Client: The target is a universal stress protein from Micromonosporaceae: MANFRIVVGVDGSEGGRRALRWAVHEAAGRGGTVQAVAAWRWDEVDDDVIGSAAREDATAMLDRELGALPPFQREGVSIAGEVVEGRAADVLAAAAADADLLVLGSHGTSRLMHTVLGSVSEECIGKASCPVVVVPVGHELPHPAELAIPDPAN

The starting minibinder is: GLRVEAELGKDFYVRVYDPDGNIIYSVSIYDTPAKNFAQHAKNILKSAIKTAKKKGYSKEEVDKLREDLLKPINEKLEMKRREEQ

Computed backbone of the complex, before any changes:
Amino acid sequence: MANFRIVVGVDGSEGGRRALRWAVHEAAGRGGTVQAVAAWRWDEVDDDVIGSAAREDATAMLDRELGALPPFQREGVSIAGEVVEGRAADVLAAAAADADLLVLGSHGTSRLMHTVLGSVSEECIGKASCPVVVVPVGHELPHPAELAIPDPAN
Amino acid sequence: GLRVEAELGKDFYVRVYDPDGNIIYSVSIYDTPAKNFAQHAKNILKSAIKTAKKKGYSKEEVDKLREDLLKPINEKLEMKRREEQ
Repeated sequence: MANFRIVVGVDGSEGGRRALRWAVHEAAGRGGTVQAVAAWRWDEVDDDVIGSAAREDATAMLDRELGALPPFQREGVSIAGEVVEGRAADVLAAAAADADLLVLGSHGTSRLMHTVLGSVSEECIGKASCPVVVVPVGHELPHPAELAIPDPAN
Repeated sequence: GLRVEAELGKDFYVRVYDPDGNIIYSVSIYDTPAKNFAQHAKNILKSAIKTAKKKGYSKEEVDKLREDLLKPINEKLEMKRREEQ
């Protein structure tokens, strides 16, 4: 049987972090793989204060988010990280074209507290060719999405 | 041209740099069985080539990038297959 393939969007937000941890947990239960994807776009960043560093920021951000996963959560899970230039929804939909599941946070770094979905997740639902899991971030949460309690001995 | 740097430790890392030293594509594959590594590597090649073509690199540059990526990928895959016996 081919491995169950999960693509997850990671953008450095709480939503992306929760989505990543959910995806890793789900893959572990299925013996699957996780492809964590960070999108960046020069044009959007050029409208921001720090345009020239955007792709290096995305690489560093993804490395930090993947490196923050508890080591024993990563055991038995095949994980790859990828940084791709483009509009987030286009990049994610393309990465998930032959995936079994696309996992996203409900909102990204620009949270609109009065909406159910952020623009990236809403657009991905319309574009994706596989089921989409949206991991909510609007819930009060003393319990993180990770199911394993971090082991302080590690 | 495009420059590929790879790290073949326990985890597999690749970065592709443009002539100015900017990263145009980067990937990490964490330690995983050879079968899963091969699947990730296949997708990585596809994505890296697509990125180079989108940025307007010539056929010769794209072909060299493919060769430069395949070299560390095949080396790591061989290492993993030996480990799995």

Consultant: Every structure and binding outcome here is a prediction from a modelled interface, not a measurement.

Client: What does the binder swap N36H do?

Consultant: N36, in the binder's first helix, hydrogen-bonds to target N3 and rests against target S78. The variant ranks about level with the start, which remains the parent. H36 still meets S78, but the bond to N3 is gone, as is a backbone hydrogen bond from binder I23 to target R55.

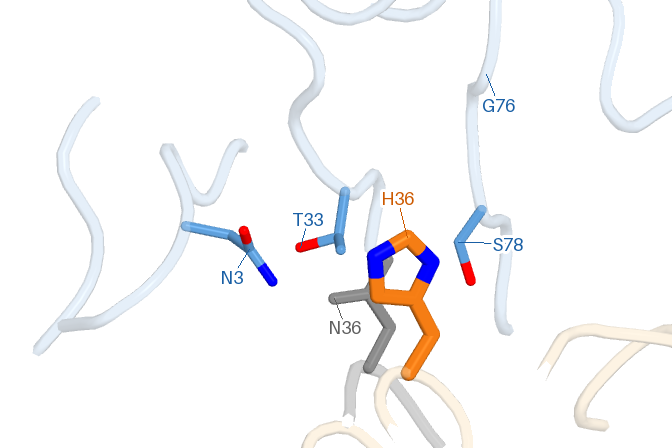
N36H is shown with target N3, T33 and S78, with the old side chain gray, the new one orange and target residues blue. The close-ups each come from a single predicted structure, whose polar contacts are dashed; only those that persist from model to model count as bonds in the text.

Client: And S28I?

Consultant: S28, on the binder's third strand, pairs its backbone with that of target G81. Predicted binding is stronger with the swap, so this becomes the parent. I28 keeps the pairing and adds packing against G81. A nonpolar, beta-branched side chain probably both suits the strand and covers the surface that glycine leaves open.

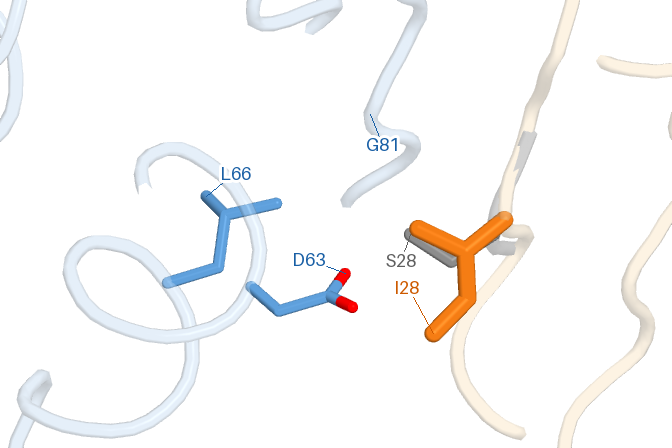
S28I is shown beside target D63, L66 and G81.

Client: How does Y30M fare?

Consultant: Y30, in the loop after that strand, lies against target L66 and I79 and makes a backbone hydrogen bond with I79. This variant scores below the parent. M30 finds no lasting contact, the binder shifts, and the links from binder I23 to target R55 and binder K55 to target E85 disappear. The broad ring seems to seat the loop in a way flexible methionine cannot.

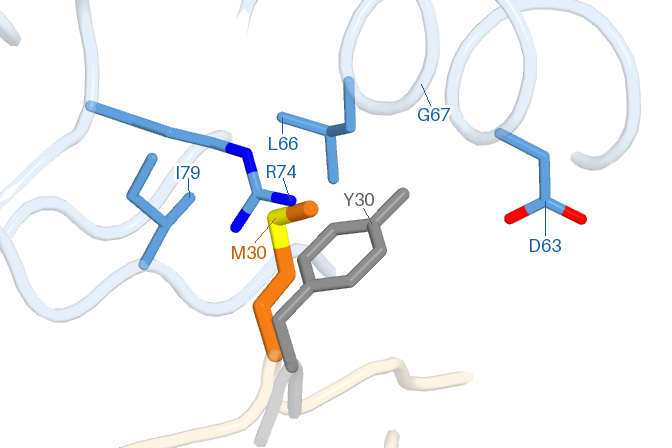
Y30M appears with target L66, R74 and I79.

Client: What about T32L, in the same loop?

Consultant: T32 hydrogen-bonds to target S78. Predicted binding is far weaker with leucine. The variant cannot be placed reliably on the target, so its contacts are unknown. Losing the hydroxyl, adding bulk or both could be responsible.

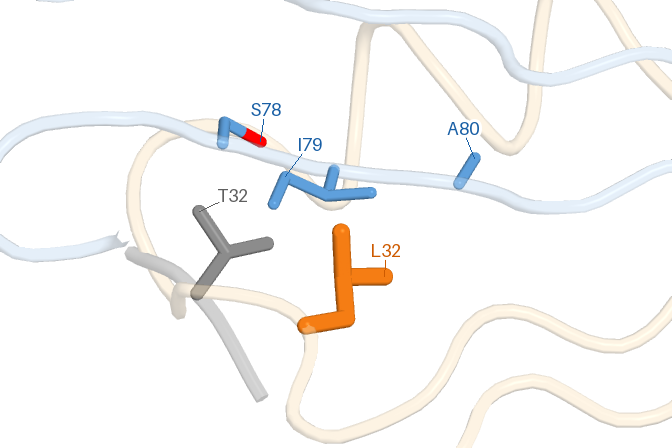
T32L is laid onto the earlier design's pose, near target S78, I79 and A80.

Client: What happens with S26N?

Consultant: S26, on the third strand, pairs backbone to backbone with target V83. The variant ranks lower than the parent, and its position on the target is uncertain. Asparagine is generally less comfortable in strands and might disturb the pairing, though that is only an inference.

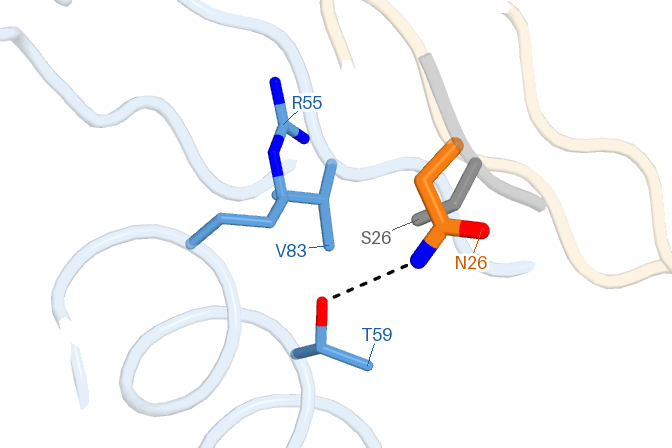
S26N is drawn with target R55, T59 and V83.

Client: How about H40Q?

Consultant: From the first helix, H40 nestles against target T33, I79 and A80 and hydrogen-bonds to target S78. The predicted effect is negative. Q40 bonds to S78 and the backbone of target V34, but retains only the packing on A80, and binder T32 loses its bond to S78. Polar contacts apparently do not replace the fit of the ring.

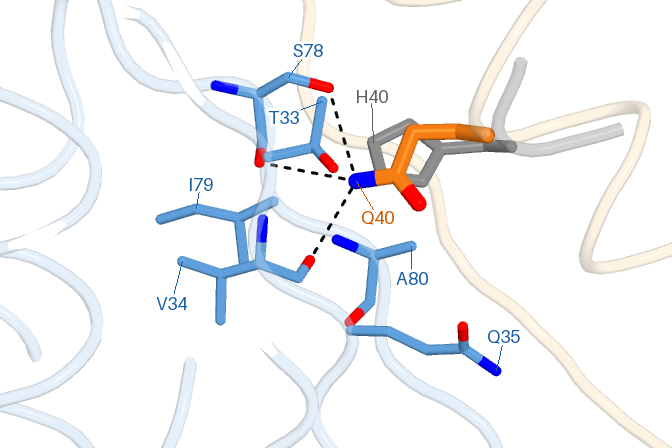
H40Q is shown among target T33, V34, S78, I79 and A80.

Client: What does N36S give?

Consultant: The parent's N36 contacts target N3 and S78. Predicted binding is essentially unchanged, and the parent stays. The shorter serine only grazes target N3, T33 and S78, while binder I23 gains packing against target R55. The asparagine's contacts look dispensable.

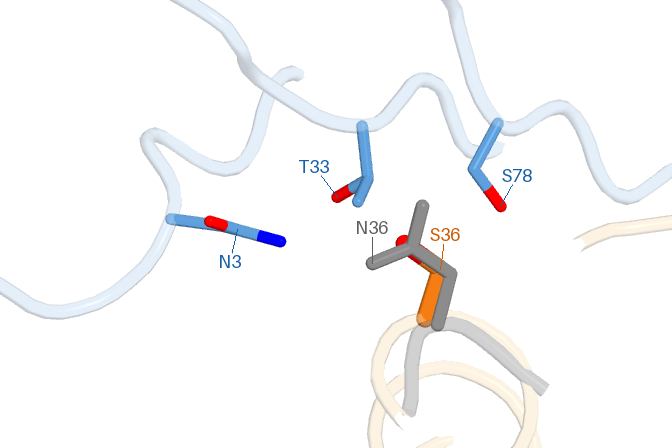
N36S appears beside target N3, T33 and S78.

Client: And I28Q?

Consultant: I28 both pairs with target G81 and packs against it. The glutamine variant is expected to be a weaker binder. It preserves the backbone bond but loses the packing, which suggests that the isoleucine side chain itself contributes.

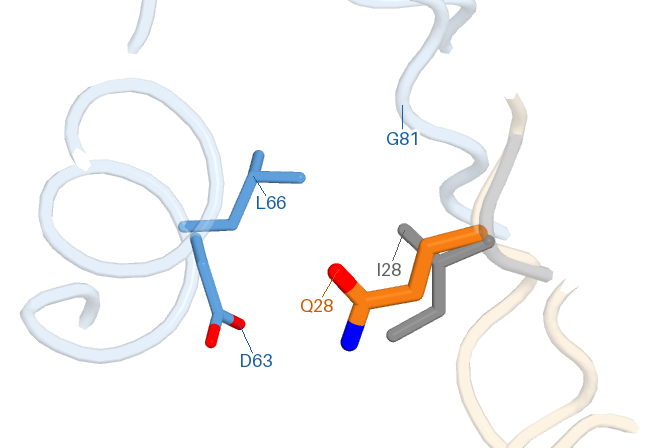
I28Q is drawn with target D63, L66 and G81.

Client: What about its neighbour, with V27A?

Consultant: V27, on the third strand, only brushes target G81 and E82. The variant scores far above the parent and replaces it, carrying V27A/S28I forward. Although smaller, A27 packs against E82, and binder I23 settles against target R55. Removing bulk may let the strand sit more snugly on the target.

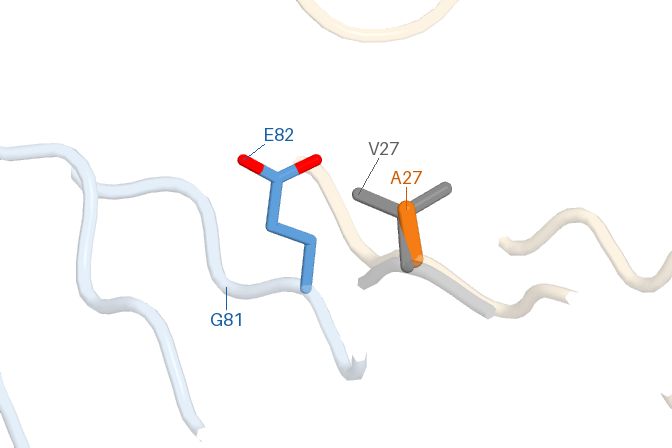
V27A is shown next to target G81 and E82.

Client: How does K55L compare?

Consultant: K55, in the first helix, forms a salt bridge with target E85. The ranking hardly moves, so the swap is not kept. Leucine cannot form the bridge and makes only glancing contact with E85, implying that this charge pair adds little.

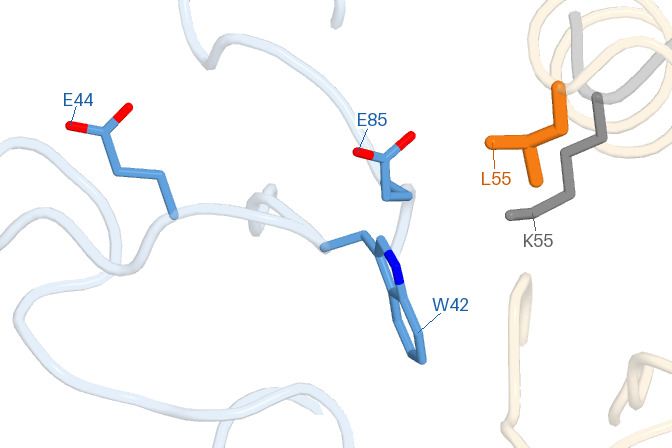
K55L appears with target W42, E44 and E85.

Client: What does I28Q do now that the parent has A27?

Consultant: I28 still has its backbone bond and packing with target G81. The variant ranks lower here too. This time Q28 keeps both contacts, packs against target L66 and hydrogen-bonds to target D63, so the contacts do not explain the drop. Isoleucine's strand preference, or the cost of partly burying a polar amide, could account for both glutamine results.

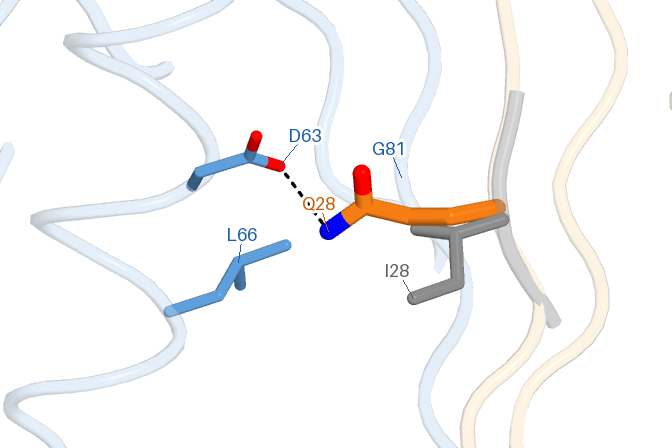
I28Q is shown near target D63, L66 and G81.

Client: And H40D?

Consultant: H40 lies against target T33, I79 and A80 while bonding to target S78. With aspartate, the design is expected to be a far weaker binder. D40 holds on to S78 and A80 but gives up the packing on T33 and I79. As with glutamine, the ring's fit is lost, and a negative charge in this partly nonpolar spot probably adds a penalty.

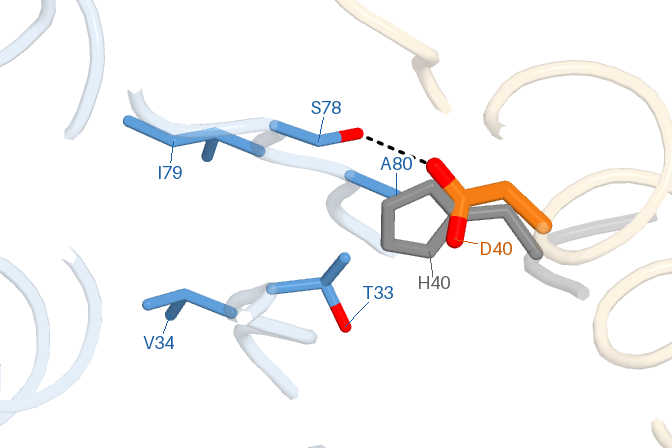
H40D is drawn among target T33, S78, I79 and A80.

Client: What comes of K46Y?

Consultant: K46, in the first helix, makes a salt bridge with target D98. Predicted binding is weaker. Y46 has no consistent partner on the target, and binder I23 loses its backbone hydrogen bond to target R55. This charge pair appears to matter more than the one at binder position 55.

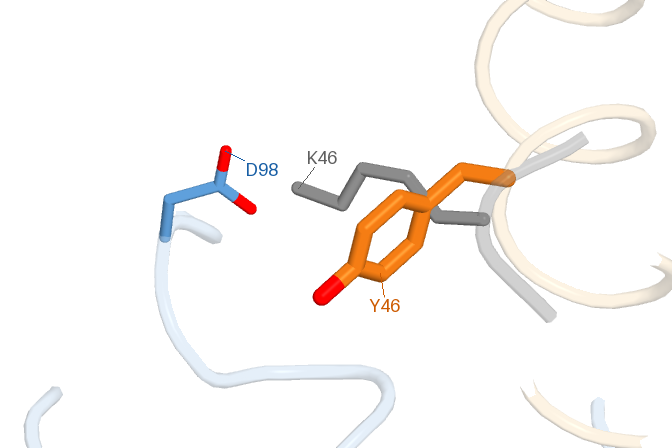
K46Y is shown with target D98.

Client: How about K50R, one turn further along?

Consultant: K50 leans on target A94. The predicted effect is positive, making V27A/S28I/K50R the parent. R50 leans on the same residue, so no new contact explains the gain. Arginine's broad, flat end may cover that surface better while keeping the positive charge.

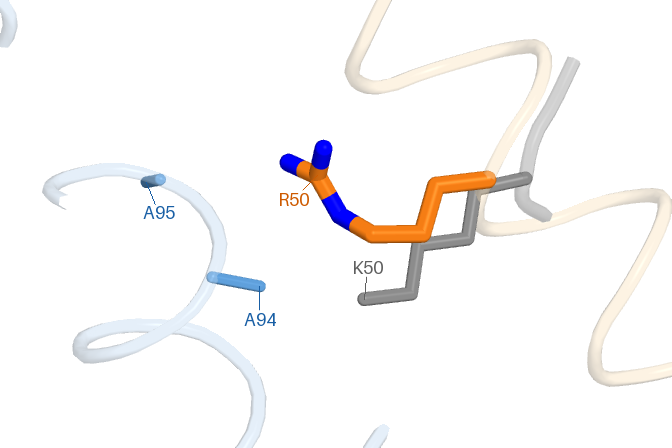
K50R appears beside target A94 and A95.

Client: What does Y13R do?

Consultant: Y13, on the binder's second strand, has no stable contact with the target. The variant scores about the same as the parent and is not carried forward. R13 does reach target D63 to form a salt bridge, but the attraction may be offset by the cost of shedding water and fixing a long side chain.

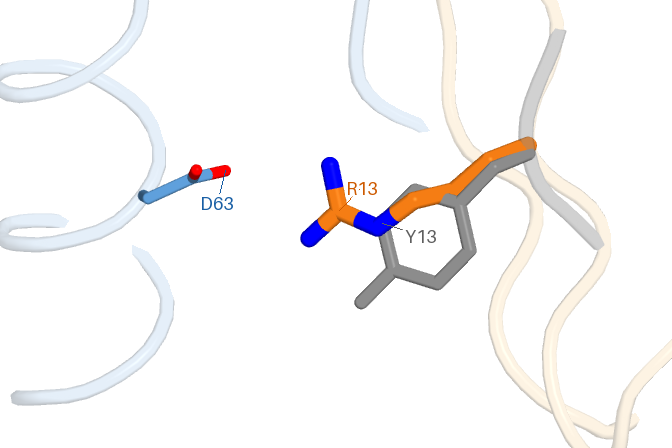
Y13R is drawn with target D63.

Client: And N36E?

Consultant: N36 still bonds to target N3 and touches target S78. The predicted effect is neutral, leaving the parent in place. E36 keeps both contacts and adds packing against target T33. With histidine, serine and glutamate all comparable to asparagine, this position looks tolerant.

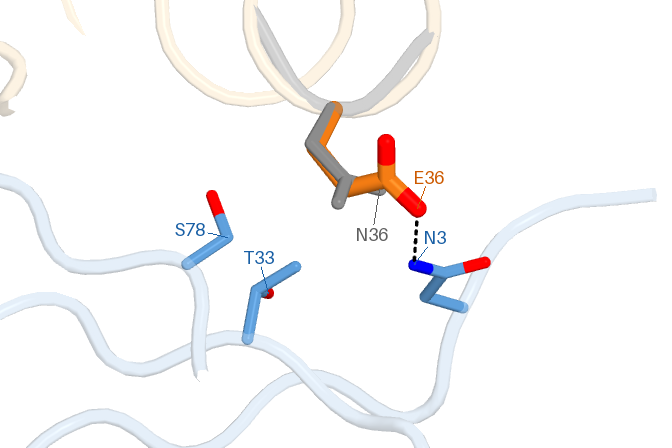
N36E is shown near target N3, T33 and S78.

Client: How does H40W fare?

Consultant: H40 fits against target T33, I79 and A80 and hydrogen-bonds to both the side chain and backbone of target S78. The variant ranks far lower than the parent. W40 spreads onto target V34 and Q35 and still bonds to S78, but loses the bond to its backbone. Binder N36 also loses its bond to target N3, and binder N43 its packing on target R5. The larger ring probably pushes the helix out of position.

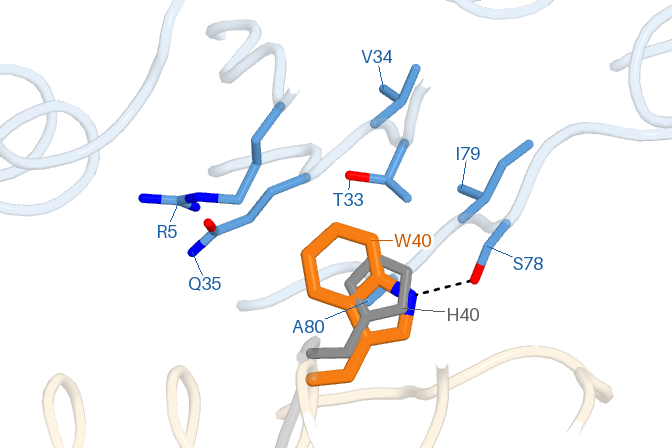
H40W appears among target R5, T33, V34, Q35, S78, I79 and A80.

Client: Which design ranks highest overall?

Consultant: V27A/S28I/K50R scores far above the start and has a confidently predicted interface. Its sequence is: GLRVEAELGKDFYVRVYDPDGNIIYSAIIYDTPAKNFAQHAKNILKSAIRTAKKKGYSKEEVDKLREDLLKPINEKLEMKRREEQ

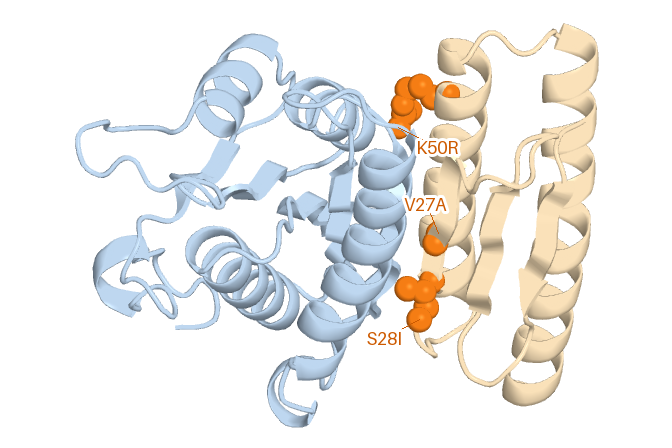
The whole final complex is shown with the target pale blue, the binder pale orange and the side chains that differ from the start as orange spheres.

Client: So what does this target want from a binder?

Consultant: The predictions favor backbone pairing of binder S26, I28 and Y30 with target V83, G81 and I79. Along that stretch of the binder, they prefer serine over asparagine at 26, a small alanine at 27 and a nonpolar, branched isoleucine at 28. In the loop, they favor aromatic Y30 against target L66 and I79, and small, polar T32 bonding to target S78.

On the binder's helix, they favor histidine at 40, whose compact ring combines packing with hydrogen bonding, plus a positive K46 facing target D98 and arginine at 50 over target A94. Binder positions 13, 36 and 55 tolerate the swaps tried.

For predicted binding, avoid extra bulk at 27, a polar side chain at 28, methionine at 30, leucine at 32 and tyrosine at 46. At 40, avoid glutamine and especially aspartate or tryptophan. Added contacts alone are a poor guide, since a side chain can touch more of the target and still rank lower.